# Fitting a minibinder to the Clp protease

The surface this binder covers on the ATP-dependent Clp protease proteolytic subunit runs from a largely nonpolar pocket, along an exposed stretch of backbone, to helices rich in charged residues. The binder has 64 residues, arranged as three helices and a tail. Every structure and binding outcome here is computed, not measured.

Target sequence: MVMESKLKKPIKYWKMSKTQDNIGEISIYGEIVSEKWFDEEISATSFKDDLDDLGDVKTINLHINSPGGSVFEGIAIHNMLKMNKAKINVYVDGLAASIASVIAMSGDTIFMPENSMLMIHNPWTVAMGNSKELRKQADDLDRIAQASVKTYLSKSNGKIDEETLVKLLDEETWLSAQEAVDYGLADEVLESNKAVASLPGEFLERYKHVPNQLIKQSAPGNSINRERLIVKAKEKIDYVNNTLGGVTL

Starting binder: SEEARLRALELIEEVETAESEKLRSRAFRNLQYVYHKDLPGNVEIARTILELQKKYNIPKEVYQ

Each step edits the running best, initially the starting binder. Edits arrive in groups, so any explanation that singles one out is an inference.

## The second helix and the tail's tip

Step 1. Does E13A/R29E/K37L outperform the running best?

Prediction: No, it underperforms. Binder Arg29 forms a salt bridge with target Glu31, whereas Glu29 puts a like charge there, though it pairs with target Arg206. Leu37 cannot make Lys37's hydrogen bonds to the target backbone at Glu205 and Tyr207, and Ala13 only grazes target Leu229 and Lys232. These losses plausibly outweigh the new salt bridge.

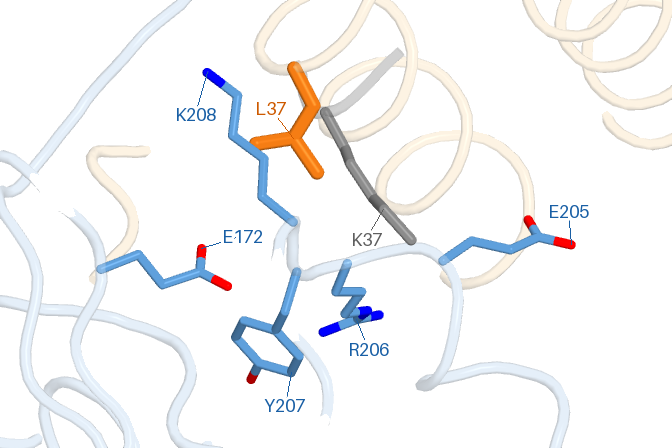
K37L near target Glu205, Tyr207 and Lys208, with the old side chain gray, the new one orange and target residues blue. Dashes in these pictures mark polar contacts in a single prediction; the text goes by what most predictions agree on, which may be fewer bonds.

Step 2. Were the binder to carry V43Y/I45W/R47F/Q64W, how would it fare?

Prediction: Likely worse. Binder Trp64 touches more of the pocket than Gln64 but loses hydrogen bonds to target Ser148 and the Ile99 backbone, suggesting that its bulk shifts the tail. Binder positions 43 and 47 leave the target's C-terminal end for its Met128, while 45 makes no lasting contact.

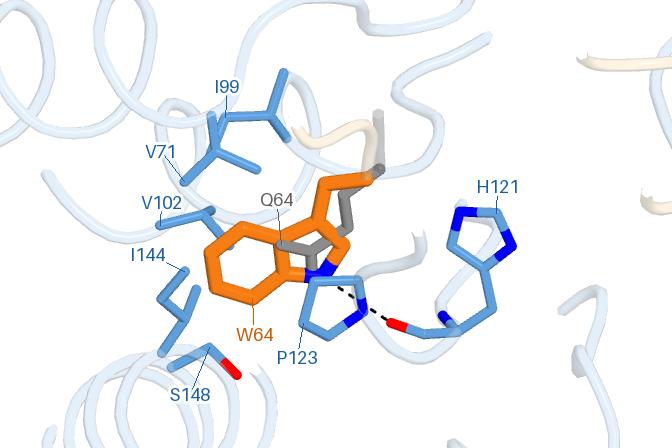
Q64W among target Val71, Ile99, His121 and Ser148.

Step 3. What is the net effect of R26E/Y33V on binding?

Prediction: A large loss. Binder Tyr33 lies against target Trp124 and Arg206, while Arg26 only brushes target Glu202. Removing the ring may matter more than reversing the charge, but the variant cannot be placed reliably, so its contacts are unknown.

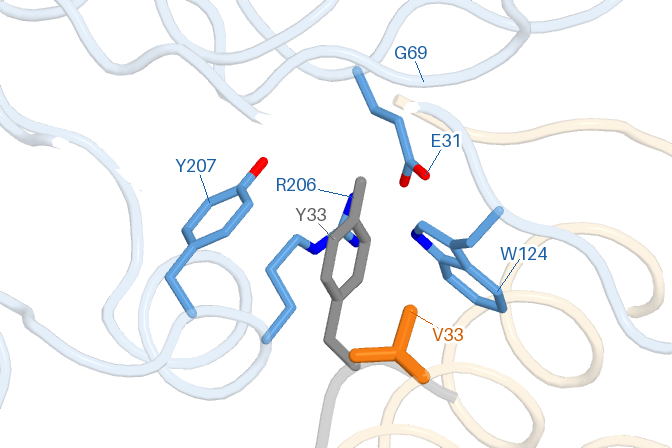
Y33V beside target Trp124 and Arg206.

Step 4. Could L9F/E13Q/L23S/Q64L weaken the interaction?

Prediction: Unlikely; it should stay similar. Binder Leu64 keeps the backbone bonds to target Gly69 and Ile99, and its nonpolar packing may offset glutamine's lost side-chain bonds. Binder Phe9 moves from the patch around target Ile230 to Leu249, Gln13 loses contact, and position 23 still has none. The starting binder remains the running best.

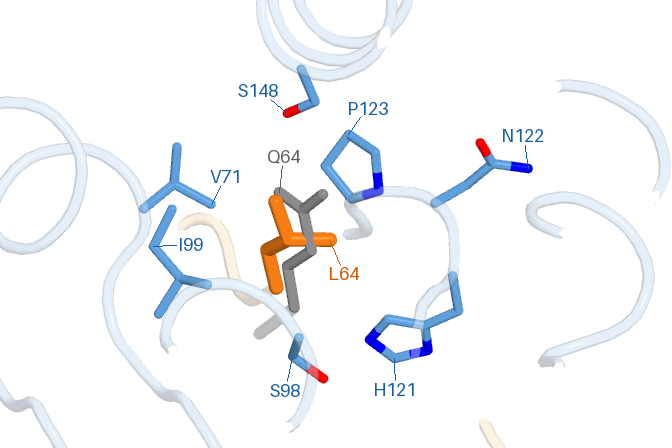
Q64L among target Val71, Ile99 and Pro123.

Step 5. Would Y33K/H36K/E44K compromise the binder's hold?

Prediction: Yes, probably severely. No dependable bound arrangement emerges. The binder's Tyr33 and His36 rest on target Trp124, and its Glu44 on target Ile237. Flexible, charged lysines are probably poor substitutes for two rings against a tryptophan.

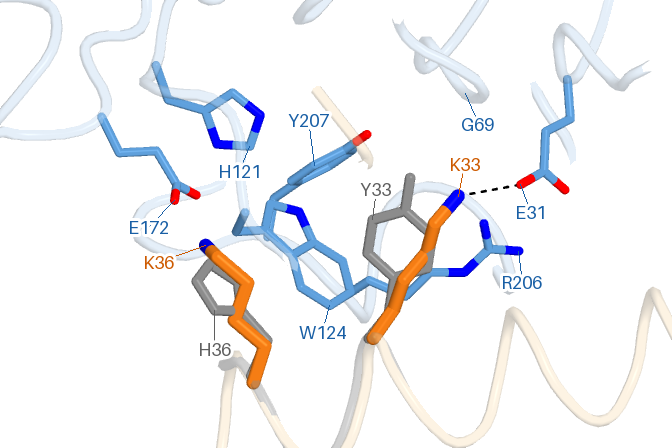
Y33K/H36K around target Trp124 and Arg206.

Step 6. Is it fair to say that N30H/Y33H/Q64M outperforms the running best?

Prediction: Yes, it does. Binder Met64 keeps the backbone bonds and reaches target Val71, Val102 and Tyr152, so a flexible, nonpolar chain appears to suit the pocket. His33 preserves a ring against target Trp124 and Arg206. His30 trades Asn30's hydrogen bond to target Arg206 for one to Glu205. All three edits carry forward.

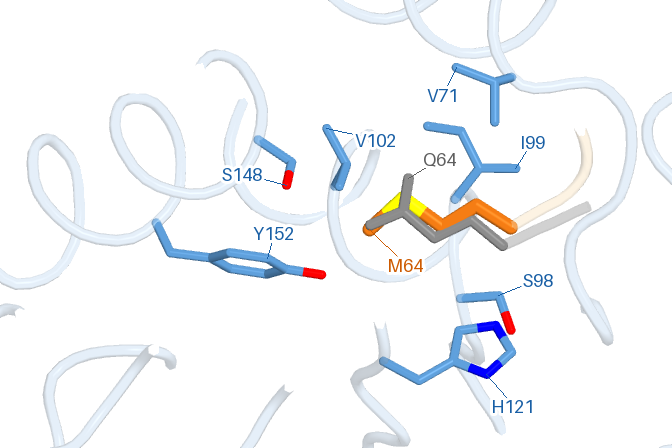
Q64M among target Val71, Val102 and Tyr152.

## Around the target's Trp124 and Glu31

Step 7. How would the binder fare with H36Y/L39F?

Prediction: Likely better. Binder Tyr36 stays on target Trp124, as histidine does, and extends to Lys208. The longer aromatic side chain may help, although Phe39, which like Leu39 has no steady target contact, could act within the binder. Both edits are kept.

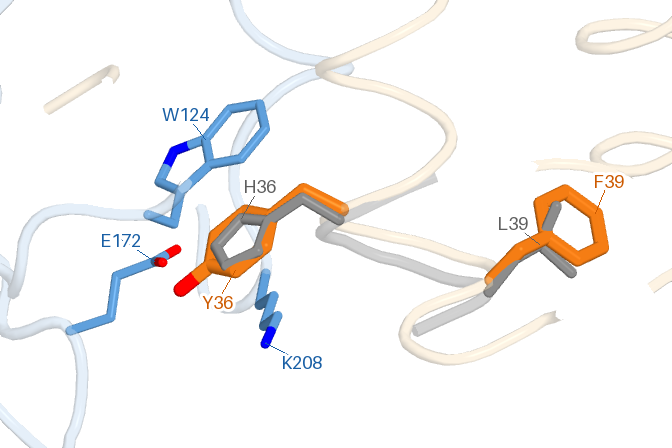
H36Y/L39F with target Trp124, Glu172 and Lys208.

Step 8. What does Y63F/M64L do to binding overall?

Prediction: A net loss. Without the hydroxyl, binder Phe63 keeps target Trp124 but loses Gly69. Branched Leu64 no longer reaches target Val102, Ser148 or Tyr152. The backbone bonds survive, which points to side-chain fit at one or both positions.

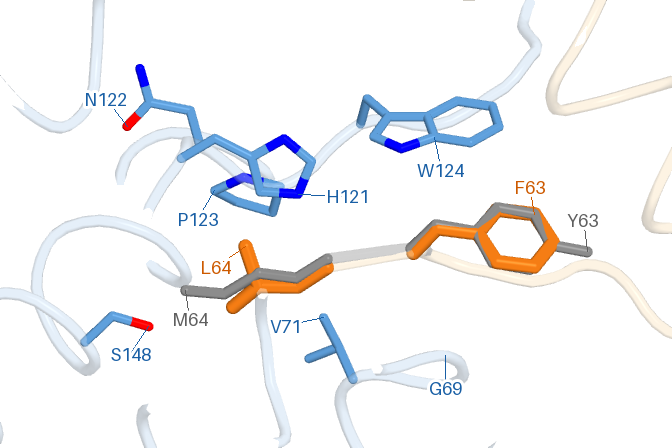
Y63F/M64L near target Gly69, Trp124 and Ser148.

Step 9. Could R29M/I49Y weaken the interaction?

Prediction: Yes, likely by a lot. Binder Met29 still touches target Glu31 but forfeits arginine's salt bridges to Glu31 and Glu41. Tyr49 meets target Val126 just as isoleucine does. Lost charge pairing is the likelier cause, though binder His30 also loses its bond to target Glu205.

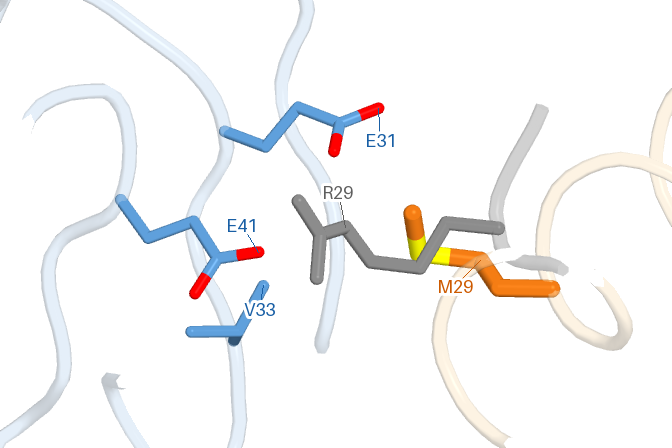
R29M beside target Glu31, Val33 and Glu41.

Step 10. Would E10R/R26M/Y63F loosen the binder's hold?

Prediction: Yes, it probably would. Binder Arg10 gives up Glu10's contact with target Leu229, Met26 cannot keep Arg26's salt bridge to target Glu40, and Phe63 again loses target Gly69. Any of the three could contribute.

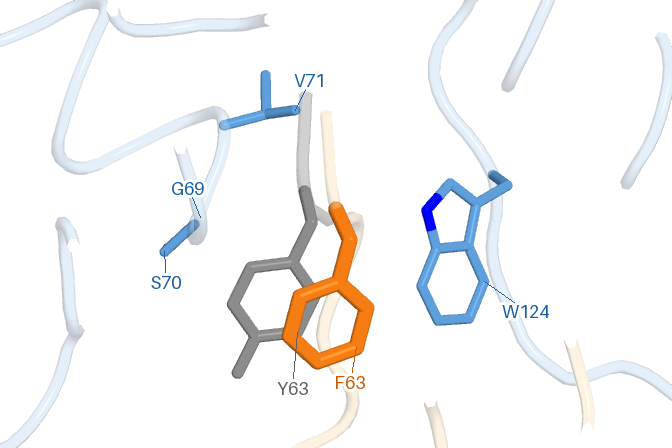
Y63F near target Gly69 and Trp124.

## The target's Trp37 and Val126

Step 11. Does K22L/I58F bind better than the running best?

Prediction: Yes, it comes out ahead. Binder Phe58 settles against target Trp37, where Ile58 has no stable partner. Leu22 leaves target Trp37 and Phe38 for Ile11, while the binder's Ser25, Phe28 and Arg29 gather around that tryptophan. Covering its broad ring plausibly explains the gain, and both edits carry forward.

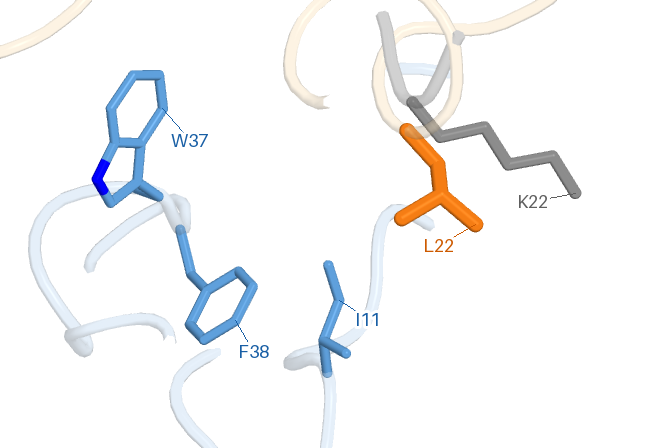
K22L with target Ile11, Trp37 and Phe38.

Step 12. Were the binder to carry Q32E/D38N/A46L/Q53R, how would it compare?

Prediction: Likely better. Binder Arg53 adds a hydrogen bond to the backbone of target Val126, perhaps thanks to its longer reach. Glu32 keeps target Val126 but drops Trp124, Leu46 only skims the surface, and Asn38 stays out of contact. Elsewhere, binder Arg7 pairs with target Glu202, and binder His30 bonds to target Arg206. All four edits are kept.

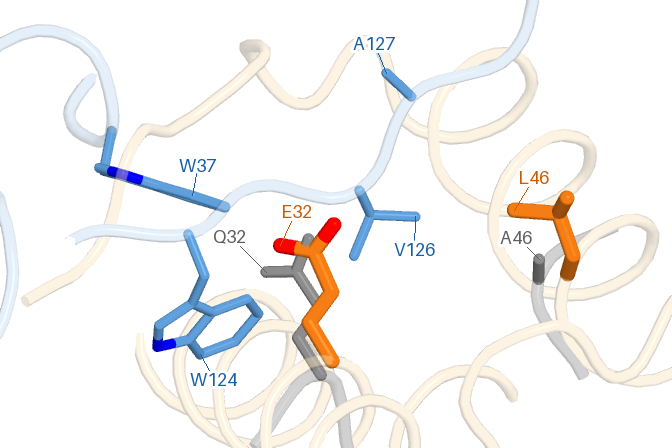
Q32E/A46L near target Trp124, Val126 and Ala127.

Step 13. What is the net effect of E32R/L50K/P59M?

Prediction: A large loss in binding. In the running best, Glu32 touches target Val126, Leu50 target Met128, and Pro59 target Lys36 and Trp37. Positive charges beside nonpolar residues, or a tail loosened by losing proline, could be responsible, but the variant's placement is too uncertain to tell.

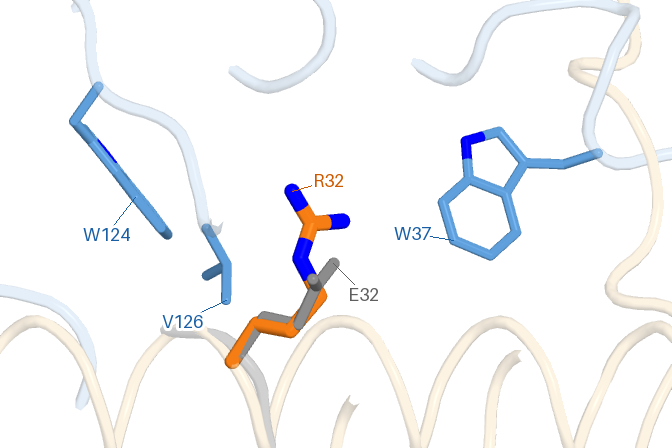
E32R, laid onto the earlier design's pose, with target Trp37, Trp124 and Val126.

## Between the target's Arg206 and Trp124

Step 14. Could H30E/P59W/Y63H weaken binding?

Prediction: Yes, likely sharply. Binder Glu30 gains a salt bridge to target Arg206 but loses histidine's bond to Glu205. Trp59 abandons proline's contacts with target Lys36 and Trp37, and His63 keeps target Trp124 but not Gly69. Binder Arg7 and Phe28 also lose contacts, so the damage appears widespread.

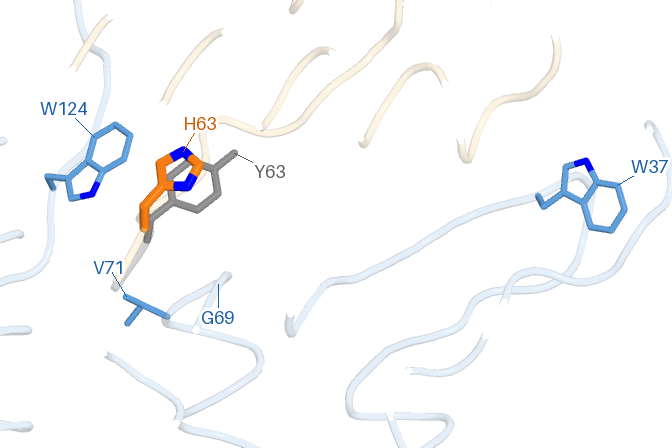
Y63H near target Gly69, Val71 and Trp124.

Step 15. Would H30Q/H33Y/Y36H compromise the hold?

Prediction: Unlikely; it probably stays the same. Binder Gln30 bonds to target Glu205 and Arg206 much as histidine does, and the exchanged rings at 33 and 36 both remain on target Trp124. Similar chemistry seems to do a similar job, and the running best is unchanged.

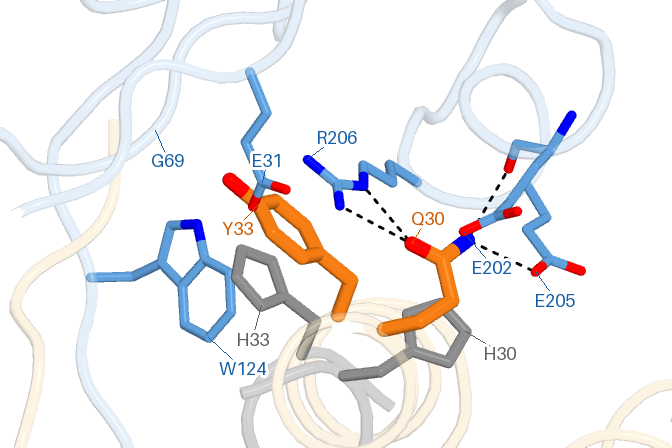
H30Q/H33Y with target Trp124, Glu202, Glu205 and Arg206.

## The whole interface

The best design overall comes from step 12 and is predicted to bind far better than the start. It carries K22L/N30H/Q32E/Y33H/H36Y/D38N/L39F/A46L/Q53R/I58F/Q64M.

Final binder: SEEARLRALELIEEVETAESELLRSRAFRHLEHVYYKNFPGNVEILRTILELRKKYNFPKEVYM

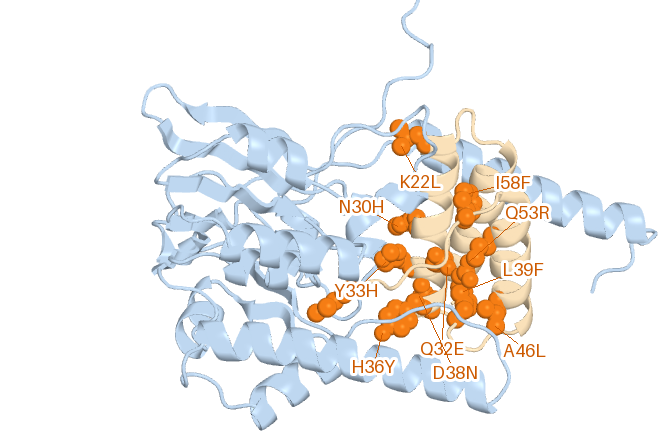
The final complex, with the target pale blue, the binder pale orange and side chains that differ from the start as orange spheres.

With the caveat that no edit is tested alone, the predictions favor a tail whose residues 62 to 64 pair with the target backbone. They prefer binder Met64 in the pocket, Tyr63 spanning target Gly69 and Trp124, and Phe58 and Pro59 against target Trp37.

Along the binder's helices, they favor histidine or tyrosine at 33 and 36 against target Trp124, and a positive Arg29 facing target Glu31. Hydrogen-bond donors suit positions 30 and 37 near target Glu205, while binder Leu50 and Arg53 engage target Met128 and Val126.

The less favored designs remove the rings at 33 and 36, neutralize or reverse the charge at 29, replace Pro59 or Tyr63, put tryptophan in the pocket, or bring positive charge to 32 and 50.